Mutating a minibinder against a clostridial EIIA protein

The starting design is a 70-residue minibinder that lays two helices against its target, the EIIA 2 component of a phosphoenolpyruvate-dependent sugar phosphotransferase system from Clostridia.

Target: MAEKIDFLILSDLEVESKEKAIECIIEKLEQENYLNDKEKFFEDVVERESKYPTYIGYGIGLPHSQSIEVNRPCVAISRLKNSIDWTAEKEKVDTIFLIAVPKESKDNLHLKILAKLSRLLMHEDFREGVKNLKEKELLELLNKKIEE

Starting design: QSNELTIIRFLLRELPLAILEYLEEDDDDDDVRSIFSVVMSILDDFLDDFPDSEEAREIIEEFRDFLFSQ

Structure prediction before any mutation:
């Protein structure tokens, strides 16, 4: 993957619903200057989520949007204190990867990030690292694996 | 039923959505060819990663054949 991707980590997030989790993560993205308008980006993510819930197994959700409100690419990882319902079938999520990509990204960066994370998350050692590493070590793992 | 199949099904829902988003923007033909090329590359990468799962391989290959016929 040629373009550099930033990672943000939110540990011990305590929320009661999918929408609140997404809102909190987007607030962090805005605070770190990844977004023009957090409310419009929230609408973009929720609209995509409404088509098919982004539950990918293993207690992991992947809400995402390619949006004009995103200034530069970022993947925000949130580790929830307690699992929450992600789907109408009450599949539980305790880990969220929120993918924010600018609308005009080149080479379909959005899809490349989704595919790369999906492949990595199929491996138990990567999933264990995501859930258990301290933030500095997790950032090192993510930067190493996404570059490969 | 396996979590591996859940990830694959998730991705196979995302790929058509991404294609449709590009078609709605009505960009030039190079953008359309680029999205198809990326999608095919993604499917090939997954097929390379899962040599041990015949169910996963069959699902991915059927989807790839469907896209090729379009």
């Amino acid at each position: 993957m040629a373009e550099k991707i930033d990672f943000l980590i939110l540990s011990d997030l305590e929320v009661e619903s999918k929408e609140k989790a997404i809102e909190c993560i987007i607030e962090k993205l805005e605070q770190e200057n990844y977004l023009n308008d957090k409310e419009k980006f929230f609408e973009d993510v929720v609209e995509r989520e409404s088509k098919y819930p982004t539950y990918i197994g293993y207690g992991i959700g992947l809400p995402h949007s390619q949006s004009i409100e995103v200034n530069r690419p970022c993947v925000a990882i949130s580790r929830l204190k307690n699992s929450i319902d992600w789907t109408a079938e009450k599949e539980k999520v305790d880990t969220i990867f929120l993918i924010a990509v600018p609308k005009e990204s080149k080479d379909n960066l959005h899809l490349k990030i989704l595919a790369k994370l999906s492949r990595l998350l199929m491996h138990e050692d990567f999933r264990e690292g995501v859930k258990n590493l301290k933030e500095k070590e997790l950032l090192e793992l993510l930067n190493k694996k996404i570059e490969e | 039923q396996s979590n591996e199949l859940t990830i694959i099904r998730f991705l196979l829902r995302e790929l058509p959505l991404a294609i449709l988003e590009y078609l709605e923007e009505d960009d030039d033909d190079d953008d359309v060819r680029s999205i198809f090329s990326v999608v095919m590359s993604i499917l090939d990468d997954f097929l390379d990663d899962f040599p041990d799962s015949e169910e996963a391989r069959e699902i991915i290959e059927e989807f790839r054949d469907f896209l090729f016929s379009q």

On the binder's first helix, Thr6, Ile7 and Phe10 gather around the target's Ile56, while Glu14 forms a salt bridge with the target's Arg48 and a hydrogen bond with its His64. The second helix runs from the target's Asn108 to its Met122, with the binder's Asp45 and Asp49 both pairing with the target's Arg119.

Every structure here, and every gain, loss or lack of change, is estimated by computation rather than measured. Each variant is built on and compared with the reference, the best design so far.

1. What do Ile8Met, Glu14Arg and Ile42Trp do to the starting design? Result: The variant is predicted to bind worse. It cannot be placed reliably, so its contacts are unknown. Arginine would face the target's Arg48 with a like charge, and tryptophan may crowd the target's Leu111 and Ala115, where Ile42 rests. Ile8Met also alters a contact with the target's Met122.

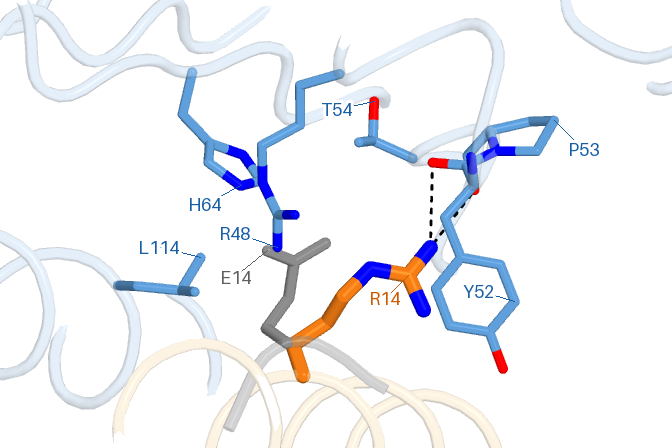
Glu14Arg near the target's Arg48, His64 and Leu114, with the old side chain gray, the new one orange and target residues blue. The close-ups each come from a single predicted structure, whose polar contacts are dashed; the discussion ignores those that don't recur across predictions.

2. How about Asn3Tyr, Leu17His and Phe50Tyr? Result: Predicted affinity decreases. No dependable binding geometry emerges. In the reference, Asn3 hydrogen-bonds to the backbone of the target's Tyr58, while Leu17 and Phe50 touch the target's Tyr52 and Met122, respectively. Added bulk or polarity could disturb these contacts.

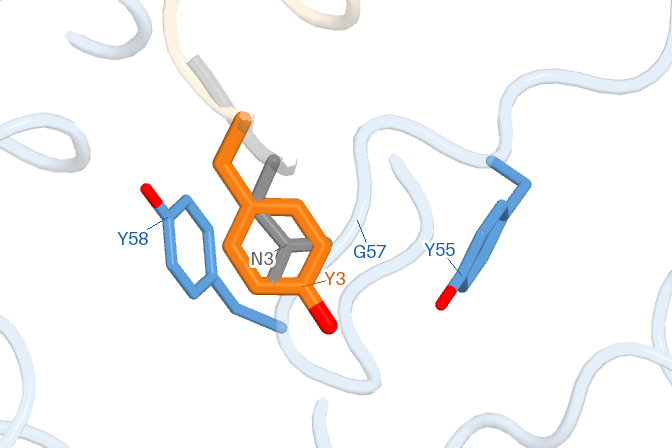
Asn3Tyr beside the target's Tyr55, Gly57 and Tyr58.

3. What follows from Thr6Ile, Ile7Met and Asp49Glu? Result: The set is predicted to be harmless, with no clear gain. Ile6 and Met7 keep their predecessors' partners, including the target's Ile56. The longer Glu49 retains the salt bridge to the target's Arg119 and reaches its Met122 and His123. The starting design remains the reference.

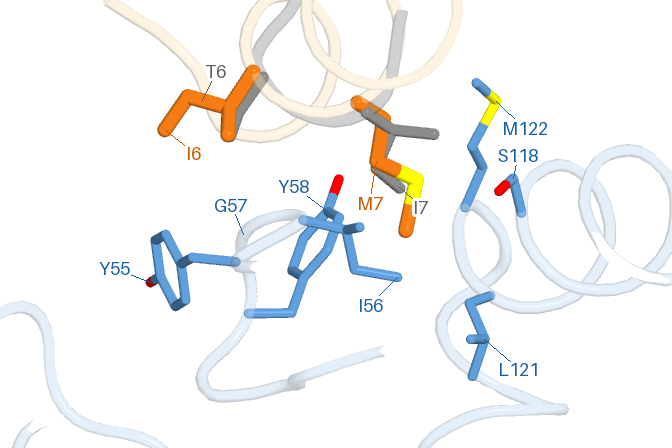
Ile7Met and Thr6Ile among the target's Tyr55, Ile56, Tyr58 and Met122.

4. What happens with Ile35Leu and Phe36Arg? Result: The modelled interaction gets weaker. The binder's placement becomes uncertain. Ile35 lies against the target's Asn108, but Phe36 has no lasting target contact, so replacing it with a charged residue may act through the binder's own fold.

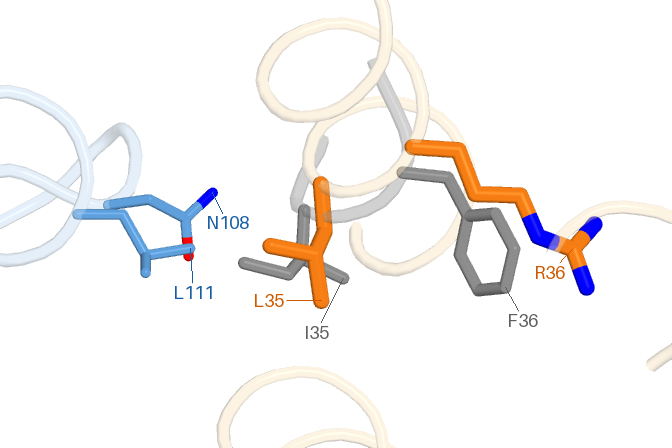
Ile35Leu and Phe36Arg with the target's Asn108 and Leu111.

5. Where do Asp30Gly and Val38Asn lead? Result: This variant is predicted to bind better and becomes the reference. Position 30 has no stable contact before or after. Val38 leans on the target's Asn108 and Lys112, whereas Asn38 only grazes those two and Asp107. An amide may suit this polar patch, but the contacts do not explain the gain. Both mutations carry forward.

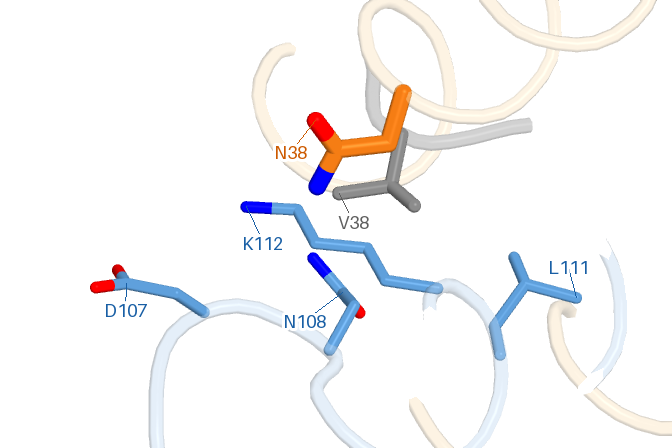
Val38Asn near the target's Asp107, Asn108 and Lys112.

6. How does the new reference respond to Asn3Val and Ile7Leu? Result: Predicted affinity decreases sharply. The complex has no trustworthy arrangement. Valine cannot make a side-chain hydrogen bond, and leucine branches differently from Ile7, which fits among the target's Ile56, Tyr58, Ser118 and Met122. Either change of shape might unsettle this end of the helix.

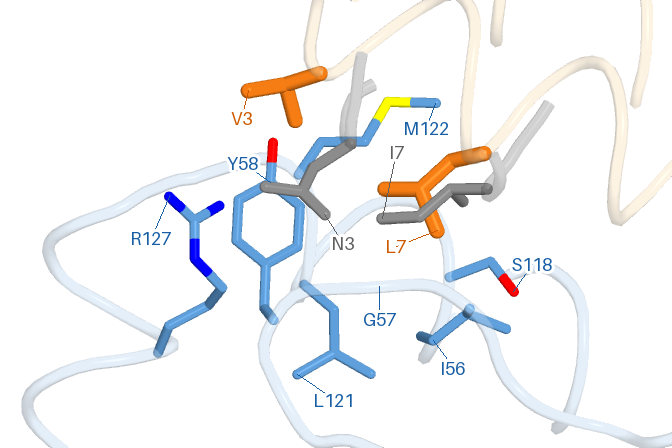
Ile7Leu and Asn3Val near the target's Ile56, Tyr58, Ser118 and Met122.

7. What about Glu4Leu, Glu21Thr and Ile42Phe? Result: Together they are predicted to be very harmful. The binder finds no convincing position. Glu4 only brushes the target, but Glu21 has a salt bridge with the target's Lys103 that threonine cannot make. As in variant 1, a ring at position 42 may be too large.

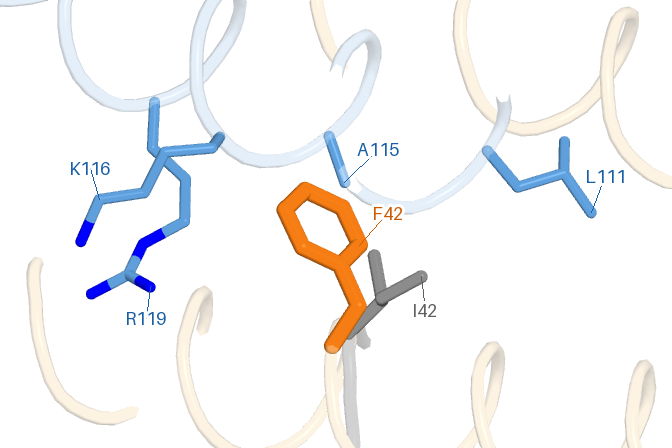
Ile42Phe facing the target's Leu111, Ala115 and Arg119.

8. What comes of Asn3Ala and Leu17Ile? Result: The pair is predicted to bind worse. Ala3 still touches the target's Tyr58 but loses the hydrogen bond, and Thr6 leaves the target's Ile56 and Gly57. Leu17 only skims the target's Arg48, while Ile17 settles against it and Lys51. The binder's Glu21 switches from the target's Lys103 to Lys51, suggesting that the helix shifts.

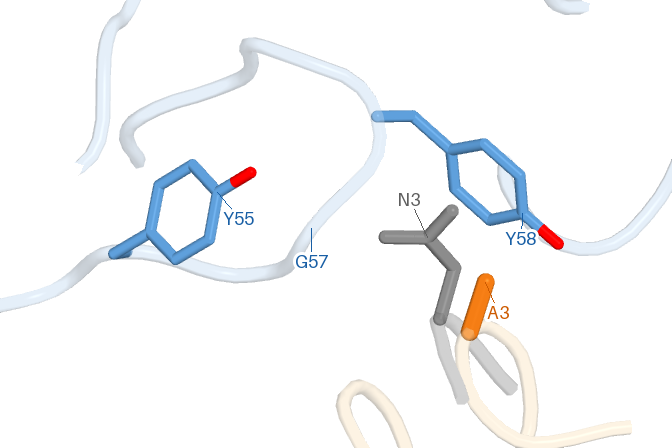
Asn3Ala alongside the target's Tyr55, Gly57 and Tyr58.

9. How do Glu21Asp and Asp49Val fare? Result: The modelled interaction gets much weaker. Its geometry is unresolved. Aspartate keeps the charge at position 21 but may fall short of the target's Lys103. Valine removes a salt bridge to the target's Arg119, one that glutamate preserves in variant 3.

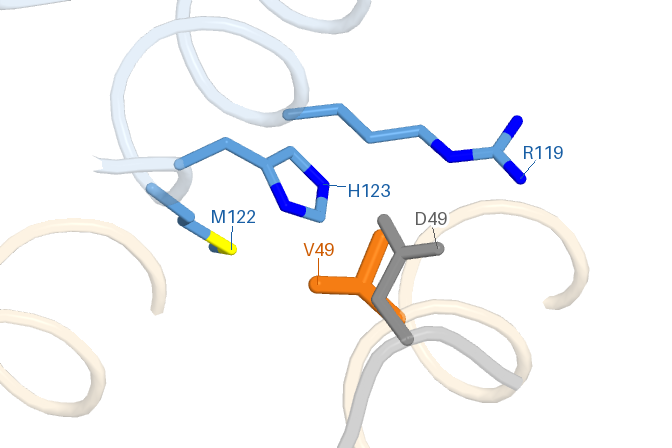
Asp49Val near the target's Arg119, Met122 and His123.

10. What is the effect of Thr6Asn and Asp45Glu? Result: Predicted affinity decreases. Thr6 sits against the target's Tyr55, Ile56 and Gly57, while Asn6 hardly reaches Ile56. Glu45 keeps the salt bridge with the target's Arg119, and the binder's Ile7 picks up the target's Leu121. Lost packing at position 6 seems the likelier cause, consistent with isoleucine being tolerated there.

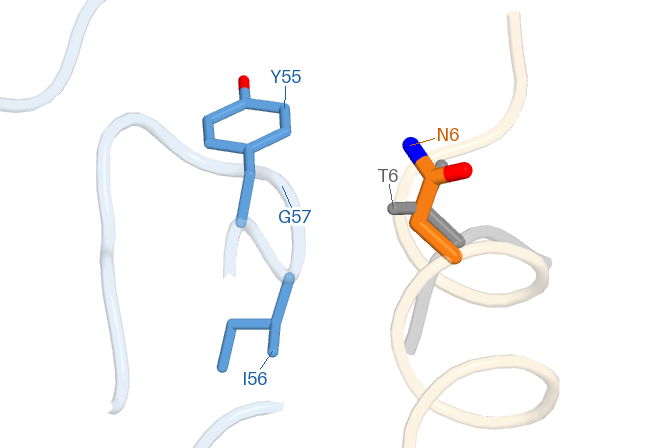
Thr6Asn next to the target's Tyr55, Ile56 and Gly57.

11. And Glu14Leu with Ile35Tyr? Result: The variant is predicted to bind far worse. No reliable complex is obtained. Leucine might preserve Glu14's contact with the target's Leu114, but it can neither pair with Arg48 nor hydrogen-bond to His64 there. Tyrosine also adds bulk beside the target's Asn108.

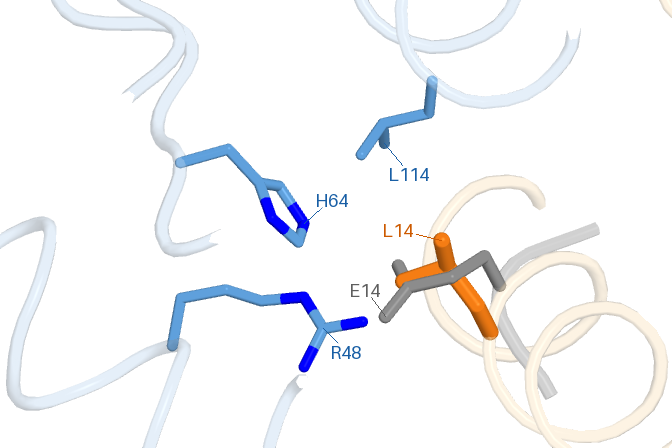
Glu14Leu amid the target's Arg48, His64 and Leu114.

12. What do Ile35Asp and Phe46Gln bring? Result: They are predicted to be strongly harmful. The binding mode is left in doubt. Both put polar groups where nonpolar ones meet the target: Ile35 at the target's Asn108, and Phe46 across its Ser118, Arg119 and Met122. Burying such groups may be costly.

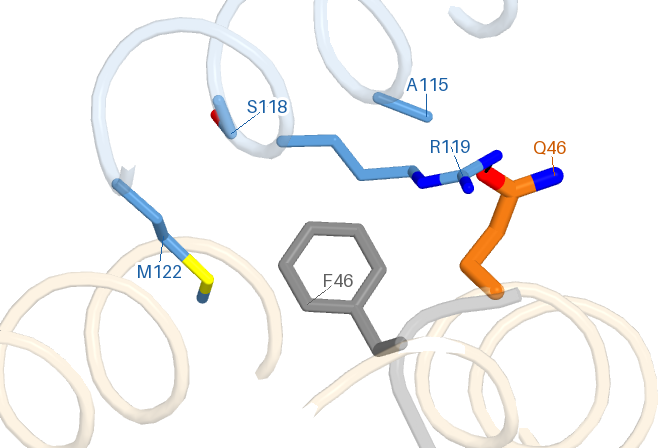
Phe46Gln by the target's Ser118, Arg119 and Met122.

13. What if Glu4Phe, Ile35Met and Asn38Leu come together? Result: Predicted affinity falls steeply. The model cannot settle the binder on the target. Glu4 and Asn38 make only light contact, and larger nonpolar replacements may fit poorly. Position 35, at the target's Asn108, changes here too, though never alone, so its share is unknown.

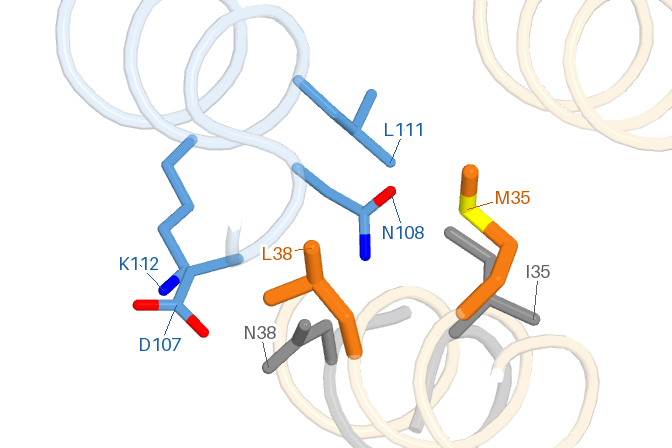
Asn38Leu and Ile35Met near the target's Asp107, Asn108 and Lys112.

14. How does the design take Leu15Phe and Glu21Arg? Result: The modelled interaction gets weaker. Phe15 keeps Leu15's contact with the target's Leu111, but Arg21 replaces the salt bridge to the target's Lys103 with a nearby like charge. That repulsion plausibly outweighs the gains made by the binder's Leu11 and Tyr22, which include a hydrogen bond from Tyr22 to the target's Asn108.

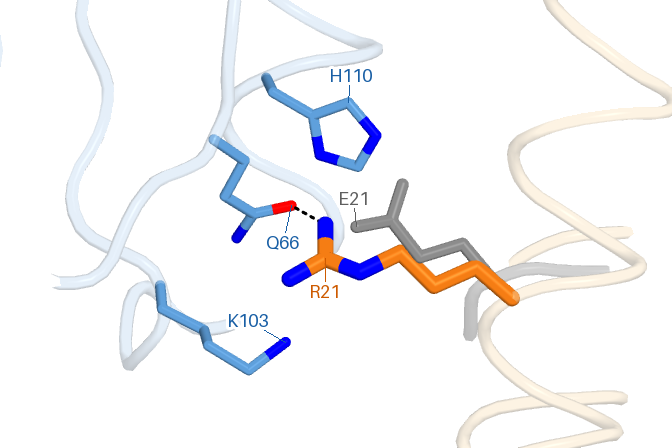
Glu21Arg with the target's Gln66, Lys103 and His110.

15. What happens under Asp45Arg and Phe46Asn? Result: This variant is predicted to bind much worse. Where it sits is unclear. Arg45 would oppose the target's Arg119, which Asp45 attracts, and Asn46 gives up the nonpolar surface that meets the target's Met122. Either could contribute.

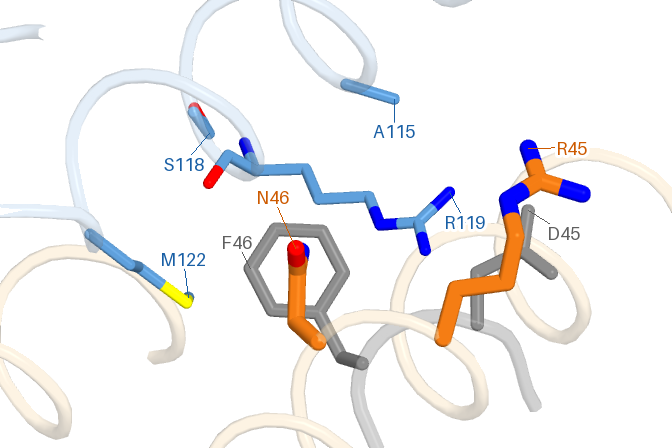
Phe46Asn and Asp45Arg beside the target's Ser118, Arg119 and Met122.

16. What do Asn3Ala, Ile7Met and Phe46Leu do together? Result: Predicted affinity increases greatly, and all three mutations carry forward. Ala3 loses its hydrogen bond to the target's Tyr58, but the binder's Glu4 gains one with that residue. Met7 leaves the target's Ile56 and Tyr58 to lie along Ser118, Arg119 and Met122, the patch Phe46 occupies in the reference. Leu46 touches only Arg119. The binder's Leu11 and Glu14 add packing on the target's Ser118 and His64, respectively. The smaller leucine may make room for methionine, but no variant isolates it. Ala3 and Met7 bring no gain in their earlier combinations, so context appears to matter.

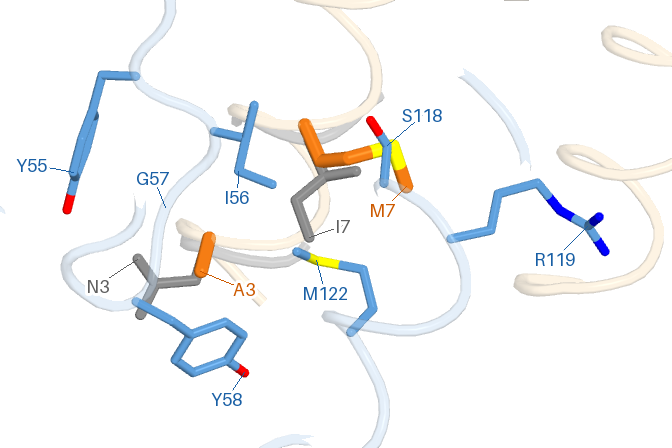
Ile7Met and Asn3Ala with the target's Ile56, Tyr58, Ser118, Arg119 and Met122.

Variant 16 is the best design overall. It carries Asn3Ala, Ile7Met, Asp30Gly, Val38Asn and Phe46Leu, has a confidently modelled interface, and is predicted to bind far better than the start.

Final design: QSAELTMIRFLLRELPLAILEYLEEDDDDGDVRSIFSNVMSILDDLLDDFPDSEEAREIIEEFRDFLFSQ

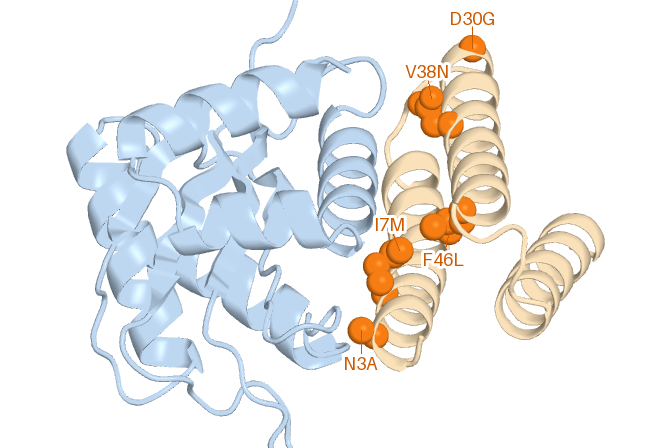
The final complex, with the target pale blue, the binder pale orange and side chains that differ from the start as orange spheres.

What does this target want from a binder? The predictions favor acidic side chains facing its positive charges: Glu14 for the target's Arg48 and His64, Glu21 for its Lys103, and Asp45 and Asp49 for its Arg119. Between these they favor nonpolar packing, with the binder's Phe10, Leu11, Leu15 and Ile42 covering the target's Ile56, Leu111, Leu114 and Ala115, and threonine or isoleucine at binder position 6. Ala3, Met7 and Leu46 are favored as a set, as are Gly30 and Asn38, while Ile35 stays beside the target's Asn108.

The predictions argue against reversing or removing those negative charges, aromatic rings at binder position 42, and polar residues at position 46. Because every variant changes several residues, these preferences remain inferences from combinations.